Researcher: The target is a peptidase S24/S26A/S26B/S26C domain-containing protein from Duganella, with this sequence: MNKRANIPWARIEARLVELDKDQAWLRTTLEVEPNVITNWKSRGAPASKAVSIALALGLSTDQLLGSPVDLSDVPGAMRVVVAEPGDPNFYQIKKVKLQLRAGVTGFQTVPDIYDGDTISLRKNWVDRKGIHPSTLLALTVAGDSMEPNLYEGDVVVIDTADKVMKDGAVYAFNYDGESVIKRLVKERGDWWLFSDNPDQARHRPKGCRSGDCGIIGRVVKRETDHI

The starting binder is this nanobody: QVQLQESGGGLVQPGGSLRLSCAASGFTFSVFIMSWVRQAPGEGREWVSSIGNDGSRAYYADSVKGRFTIARDNVKNTLYLLMDSLKSDDTAVYYCARLFPSRGGFGSWGQGTQVTVSS

Modelled complex:
């Protein structure tokens, strides 16, 4: 029985990362004492607070409460391993579309209606990379700007916690309110959003307009049907 | 900083062959598309060839297709241009470039290596 199970801190933290906010912002927004957040980090947030937390985070209560993924409140029960989904060797990463606004830090997610399944990442791969699975989102690639490395319909996994600018790494960006996937390139001291497609007349490099280039997160894995 | 150093140029007779090399450092070579461009005396720079980051796809200007082969070694961080059936029109300084160099100067370039095709 997982009735009255607390809201896992990891879920709240992942949403805070999506919003580009920290726990101090959450504490202030909810008007709670600092020790309340500390308790939530160790024990999870109480389900009785779900409405206020959901309102602060811009989620429905269903999104915040989610399907039960925490079986720790079923004492004496043996876990049943379901092959798919829920295989204990895999994390399930949501496929989403990003809702962005030009010039606004942060984003909202909605399920990808036409392809709203999850993708599976092996837990030991994720853990060896030092990645928190709660910060991962899956996005479907649109357009041909990153061919032949990424094709339309490919799925990329982004780590929304990794916004460190690295020459040659691939990121999802908020570029004037549009979600784009590009290679970050440092040329002559400036940062550029570079398209891998050889048709550079259609896919010109775009200069960064801000100190963070509008980075949403770093692409850490792709899934493709093209060979 | 991006550093690119070309070598392997020289004087060769028409129909001859040369192999150009470019040693790369100061960046993660294996994640970038690399290119060769050339500049003949009194001319602007002309794109010659590009190769994808893993070496599996190569692109050529029509003027060199079938005669030149681009290759890369991501272990040695080296770009190559194998030139066969050389013509006098191939006489130029050949430059190694990171990415797809634009006519407006986008991309990092080496110092170049002279190729002269003359009887």
């Amino acid at each position: 029985m997982n009735k009255r199970a607390n809201i896992p801190w990891a879920r709240i933290e992942a949403r805070l990362v999506e919003l580009d906010k920290d726990q101090a912002w959450l504490r202030t927004t909810l008007e709670v004492e600092p020790n309340v957040i500390t308790n939530w980090k160790s024990r999870g947030a109480p389900a009785s607070k779900a409405v206020s937390i959901a309102l602060a985070l811009g989620l429905s209560t269903d999104q915040l409460l989610g399907s039960p993924v925490d079986l720790s409140d079923v004492p004496g029960a043996m876990r049943v391993v379901v092959a798919e989904p829920g295989d204990p060797n895999f994390y399930q990463i949501k496929k989403v579309k990003l809702q962005l606004r030009a010039g606004v830090t942060g984003f909202q997610t909605v399920p990808d209606i036409y392809d709203g399944d999850t993708i599976s990442l092996r837990k030991n791969w994720v853990d060896r990379k030092g990645i928190h699975p709660s910060t991962l989102l899956a996005l479907t690639v649109a357009g041909d700007s990153m061919e032949p490395n990424l094709y339309e319909g490919d799925v990329v996994v982004i780590d929304t916690a990794d916004k460190v600018m690295k020459d040659g790494a691939v990121y999802a960006f908020n570029y004037d309110g549009e979600s784009v996937i590009k290679r970050l390139v440092k040329e002559r001291g400036d940062w550029w959003l570079f398209s891998d497609n050889p048709d550079q007349a259609r896919h010109r490099p775009k200069g960064c307009r801000s100190g963070d280039c509008g980075i949403i997160g770093r692409v850490v894995k792709r899934e493709t049907d093209h060979i | 900083q991006v550093q690119l150093q070309e070598s392997g140029g020289g004087l060769v007779q028409p129909g001859g062959s040369l192999r150009l090399s470019c040693a790369a450092s100061g960046f993660t070579f294996s994640v970038f598309i690399m290119s060769w461009v050339r500049q003949a005396p009194g001319e602007g720079r002309e794109w010659v060839s590009s190769i994808g980051n893993d070496g599996s796809r190569a692109y050529y200007a029509d003027s060199v297709k079938g005669r030149f082969t681009i290759a890369r070694d991501n272990v040695k961080n080296t770009l190559y241009l194998l030139m066969d059936s050389l013509k006098s029109d191939d006489t130029a300084v050949y430059y190694c470039a990171r990415l797809f160099p634009s006519r407006g100067g986008f991309g990092s370039w080496g110092q170049g290596t002279q190729v002269t095709v003359s009887s």

How does it sit on the target?

Modeller: The structures and binding effects all come from computed models, not measurements. Numbering runs sequentially along each chain, without an antibody scheme.

CDR3 covers target strands and nearby loops. Its R98 forms salt bridges with target D167 and E187, while its L99, F100 and F106 gather around target F194. In CDR1, V31 and F32 lie against target G168, and I33 against target D196. In CDR2, R57 hydrogen-bonds to target Y151, and Y59 rests on target P198.

Researcher: Let's call the best design so far the template and compare each variant with it. What does V31Q do in CDR1?

Modeller: Predicted affinity is lower, so valine stays. It rests on target G168, where the lack of a side chain allows a close approach. A compact nonpolar group may suit that spot better than a long polar one, but the glutamine variant cannot be placed reliably.

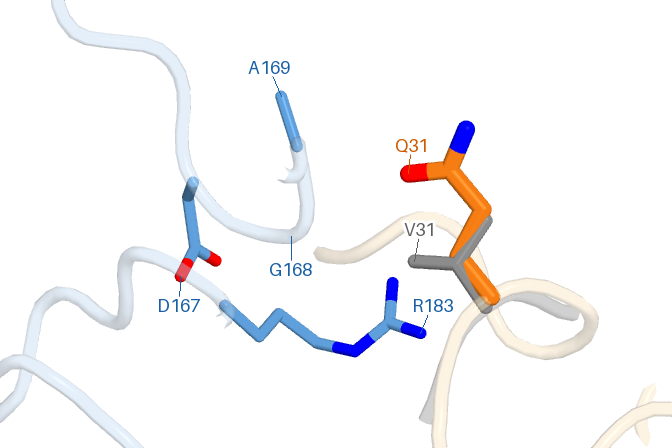
V31Q beside target D167, G168 and R183, with the old side chain gray, the new one orange and target residues blue. Here and below, any dashes link polar atoms that lie close in one sampled model; some don't hold up in repeat predictions, and the text doesn't count them.

Researcher: And R98K, at the base of CDR3?

Modeller: It lowers predicted affinity, and the template is unchanged. Arginine pairs with target D167 and E187 and hydrogen-bonds to the backbone of target K186, whereas lysine keeps only the E187 salt bridge. Elsewhere, binder I33, W47 and N53 gain contacts, while L99 loses its packing and S108 a hydrogen bond with target E187. Charge alone seems insufficient, probably because arginine's broad guanidinium group can reach several partners at once.

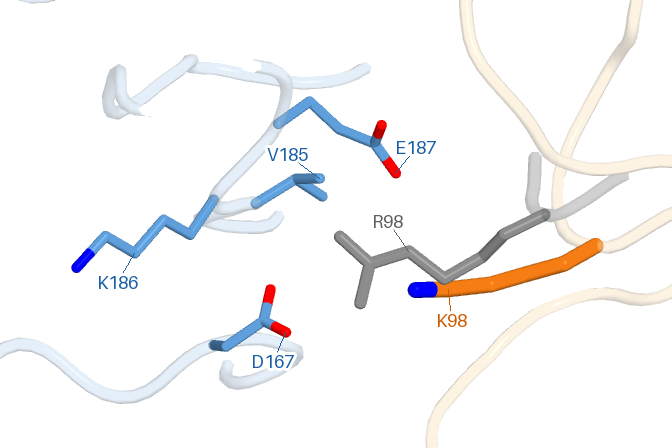
R98K with target D167, K186 and E187.

Researcher: What about F106L, further along CDR3?

Modeller: Predicted affinity is higher, and this variant becomes the template. Leucine touches the same target residues as phenylalanine: E187, W192, F194 and P205. The contacts therefore don't explain the gain, though a smaller, more flexible hydrophobic group might settle more easily against those rings.

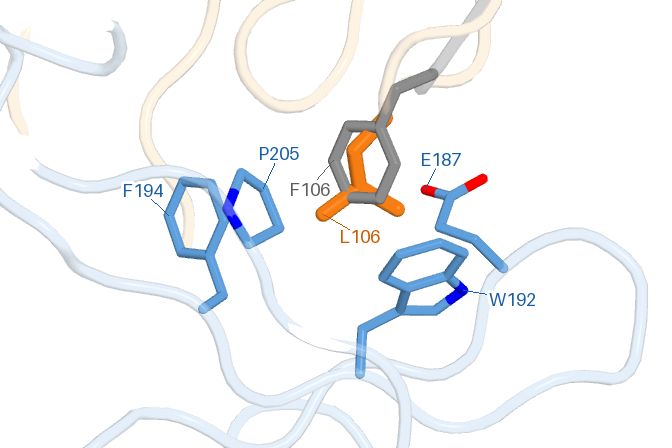
F106L with target E187, W192, F194 and P205.

Researcher: How does R98G compare with that template?

Modeller: Its predicted affinity is far lower, so arginine is retained. The variant has no dependable pose, but glycine has no side chain to pair with target D167 and E187. Together with lysine, this suggests that the acidic patch needs both arginine's charge and its hydrogen-bonding reach.

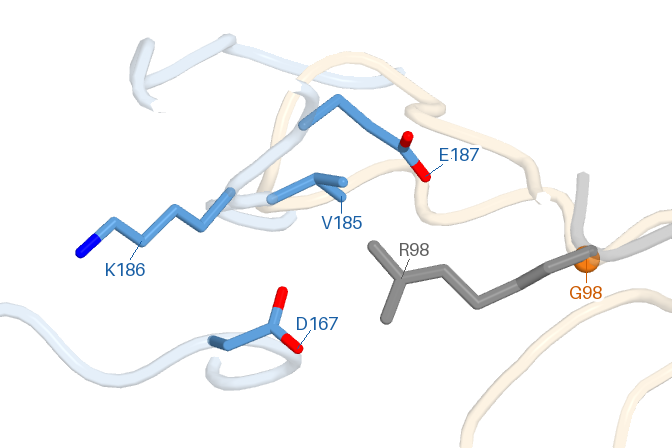
R98G laid onto the template's pose, with target D167, K186 and E187.

Researcher: What happens next door, with L99G?

Modeller: Predicted affinity is much lower here too, and leucine stays. In the template it lies against target V185, E187 and F194. The variant's placement is uncertain, but glycine would remove that nonpolar cover and could also loosen CDR3.

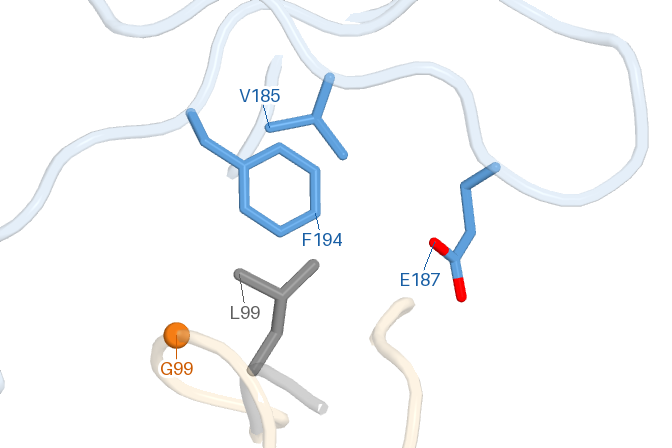
L99G with target V185, E187 and F194.

Researcher: And S102Q, in the middle of CDR3?

Modeller: This gives higher predicted affinity and is carried forward with F106L. Serine makes no consistent contact with the target. Glutamine reaches target F194 and P205 and hydrogen-bonds to target Q200, while binder S108 gains a backbone hydrogen bond to target E187. The extra length probably lets the side chain lie along the rings while delivering its amide to a polar partner.

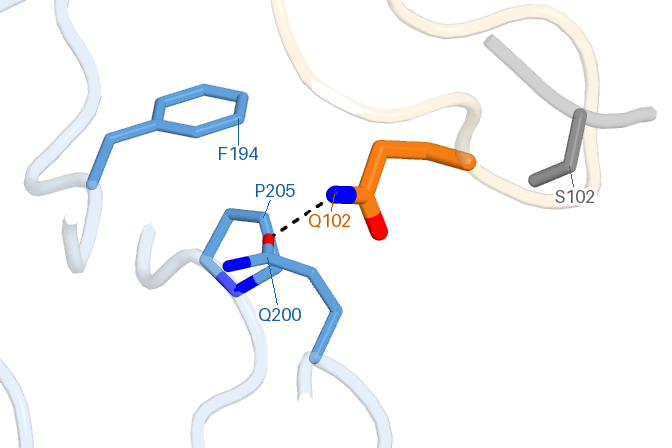
S102Q with target F194, Q200 and P205.

Researcher: What does L99V do?

Modeller: It makes predicted affinity far lower and is dropped. Leucine covers target V185 and F194 in the current template, while the valine variant yields no trustworthy pose. Valine is also hydrophobic, but it is shorter and branches next to the backbone. Taken with glycine, it suggests that this position needs leucine's reach.

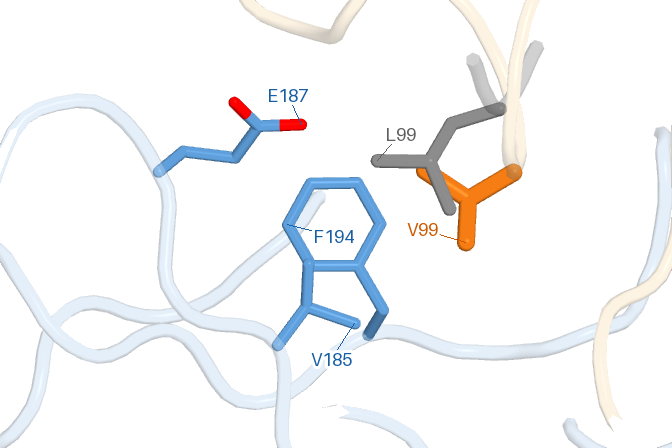
L99V with target V185, E187 and F194.

Researcher: Back in CDR1, how does F32R fare?

Modeller: Predicted affinity is much lower, so the template keeps phenylalanine. Its ring spreads over target D167, G168 and V185. Arginine might look like a partner for that aspartate, but the modelled pose is too uncertain to show any pairing. Binder R98 already engages it, so the substitution may give up a flat packing surface only to crowd positive charges together.

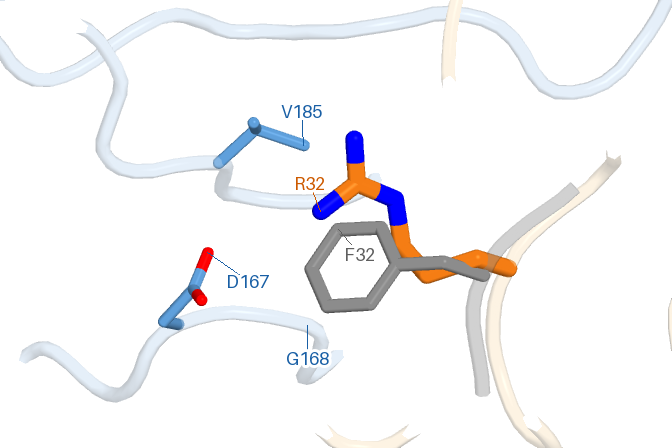
F32R with target D167, G168 and V185.

Researcher: What about G107L in CDR3?

Modeller: Predicted affinity is higher, making S102Q+F106L+G107L the template. In the previous template, glycine only grazes target E187 and R188. Leucine sits against target E187 and F194 and makes a backbone hydrogen bond to target R188. It plausibly fills unused space beside the aromatic patch and steadies the backbone for that bond.

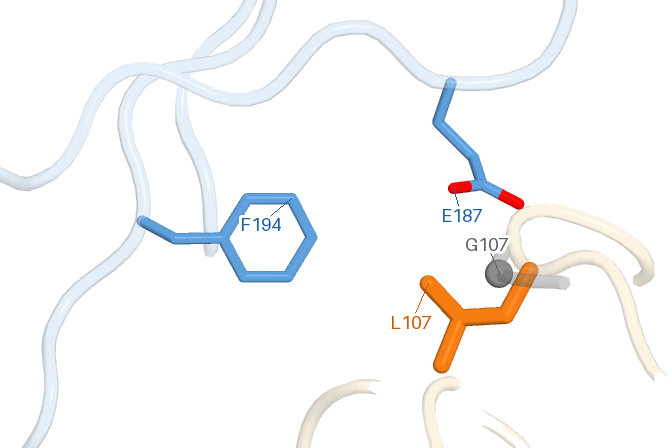
G107L with target E187 and F194.

Researcher: And I33V in CDR1?

Modeller: The variant has far lower predicted affinity, and isoleucine stays. Both residues touch target D196, so the local contact doesn't explain it. The losses appear in CDR3: G105 loses its backbone hydrogen bond to target R188, L106 its contact with target F194, and L107 its contact with target E187. Isoleucine's extra carbon may help support the way that loop is seated.

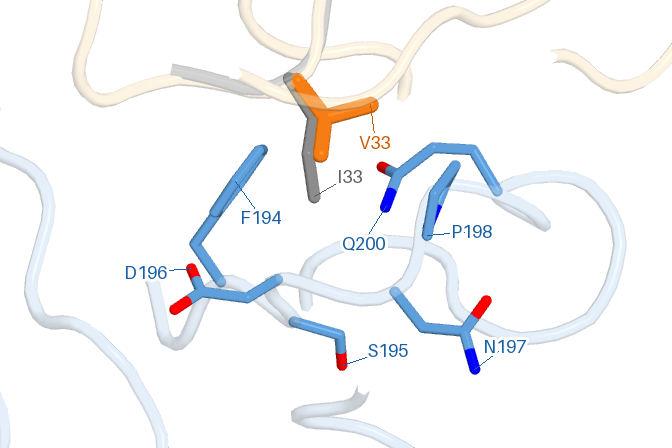
I33V with the old binder laid onto the new pose, near target F194, D196 and P198.

Researcher: What does L106A give?

Modeller: Much lower predicted affinity, so it is set aside. In this template, leucine presses against target W192 and F194, while alanine only brushes target E187, R188 and W192. A methyl group is probably too small to cover the aromatic pair.

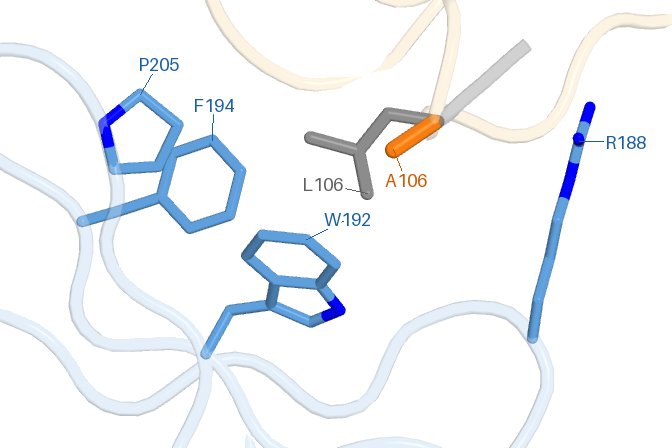
L106A with target R188, W192 and F194.

Researcher: And L106N at the same position?

Modeller: Predicted affinity is lower, and leucine remains. Asparagine keeps contact with target W192 but not F194, and binder L107 comes away from target E187. Asparagine resembles leucine in outline, which may preserve part of the fit, but its polar amide is likely a poorer match for these rings.

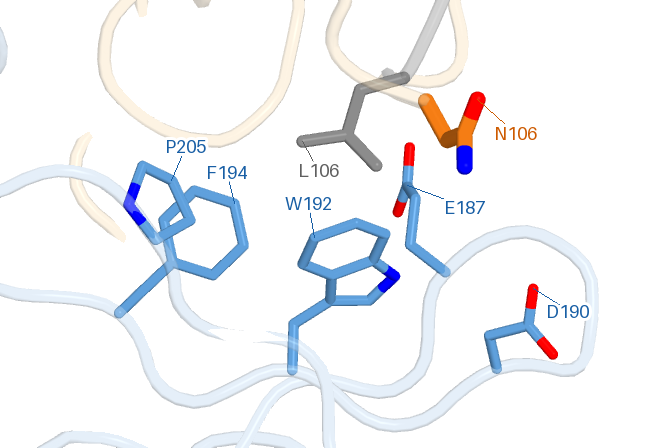
L106N with target E187, W192 and F194.

Researcher: How does Q102L compare?

Modeller: Its predicted affinity is far lower, so glutamine is kept. Leucine touches target Q200, but its side chain cannot hydrogen-bond there, and glutamine's contacts with target F194 and P205 disappear. Binder G105 also loses its bond to target R188, and binder L106 leaves target F194. Since serine does less well than glutamine too, the position appears to need length and a polar tip together.

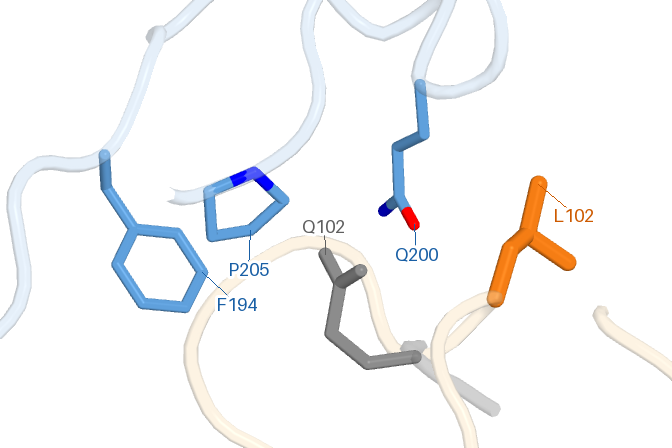
Q102L with target F194, Q200 and P205.

Researcher: What happens with L106V?

Modeller: Predicted affinity is much lower, leaving the template as it is. Valine holds on to target W192 but loses F194, the pose shifts, and binder L107 no longer meets target E187. Polar asparagine costs less than either valine or alanine, which suggests that reach and shape matter here as well as hydrophobicity.

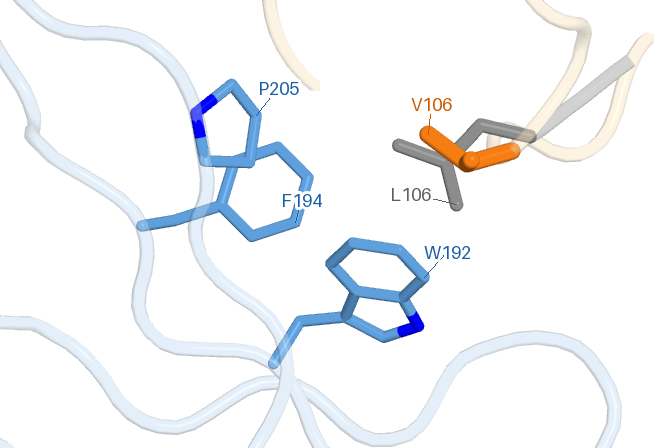
L106V with target W192, F194 and P205.

Researcher: Which design comes out best overall?

Modeller: S102Q+F106L+G107L, whose predicted affinity is far higher than the starting design's. Its modelled interface is moderately confident, and its sequence is: QVQLQESGGGLVQPGGSLRLSCAASGFTFSVFIMSWVRQAPGEGREWVSSIGNDGSRAYYADSVKGRFTIARDNVKNTLYLLMDSLKSDDTAVYYCARLFPQRGGLLSWGQGTQVTVSS

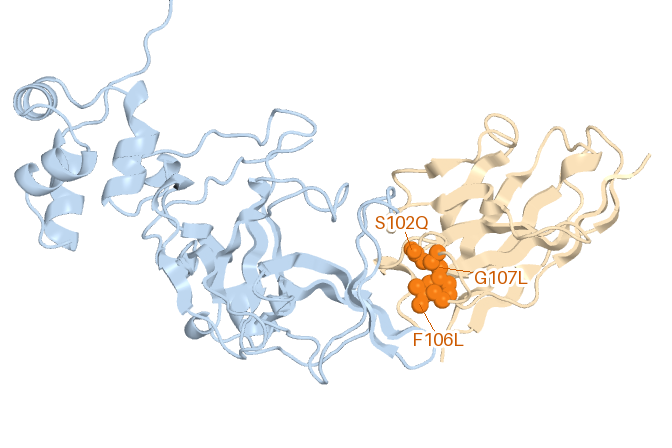
The whole final complex, with the target pale blue, the binder pale orange and the side chains of S102Q+F106L+G107L as orange spheres.

Researcher: So what does this target want from a binder?

Modeller: The predictions favor well-fitted nonpolar cover over target V185, W192 and F194, supplied by leucines at binder positions 99, 106 and 107. Around that patch they favor specific polar partners: arginine at binder 98 to span target D167 and E187, and glutamine at binder 102 to reach target Q200. In CDR1 they prefer compact V31, aromatic F32 and the full bulk of I33. Binder R57, Y59, F100, G105 and S108 also make contacts, though no variant tests them.

They disfavor shortening the side chains at binder 33, 99 or 106 below those sizes, even to valine, and replacing R98, even with lysine. Glutamine at 31, arginine at 32, asparagine at 106 and leucine at 102 also lower predicted affinity. On this surface, the predictions reward a side chain whose length and shape match the site as well as its chemistry does.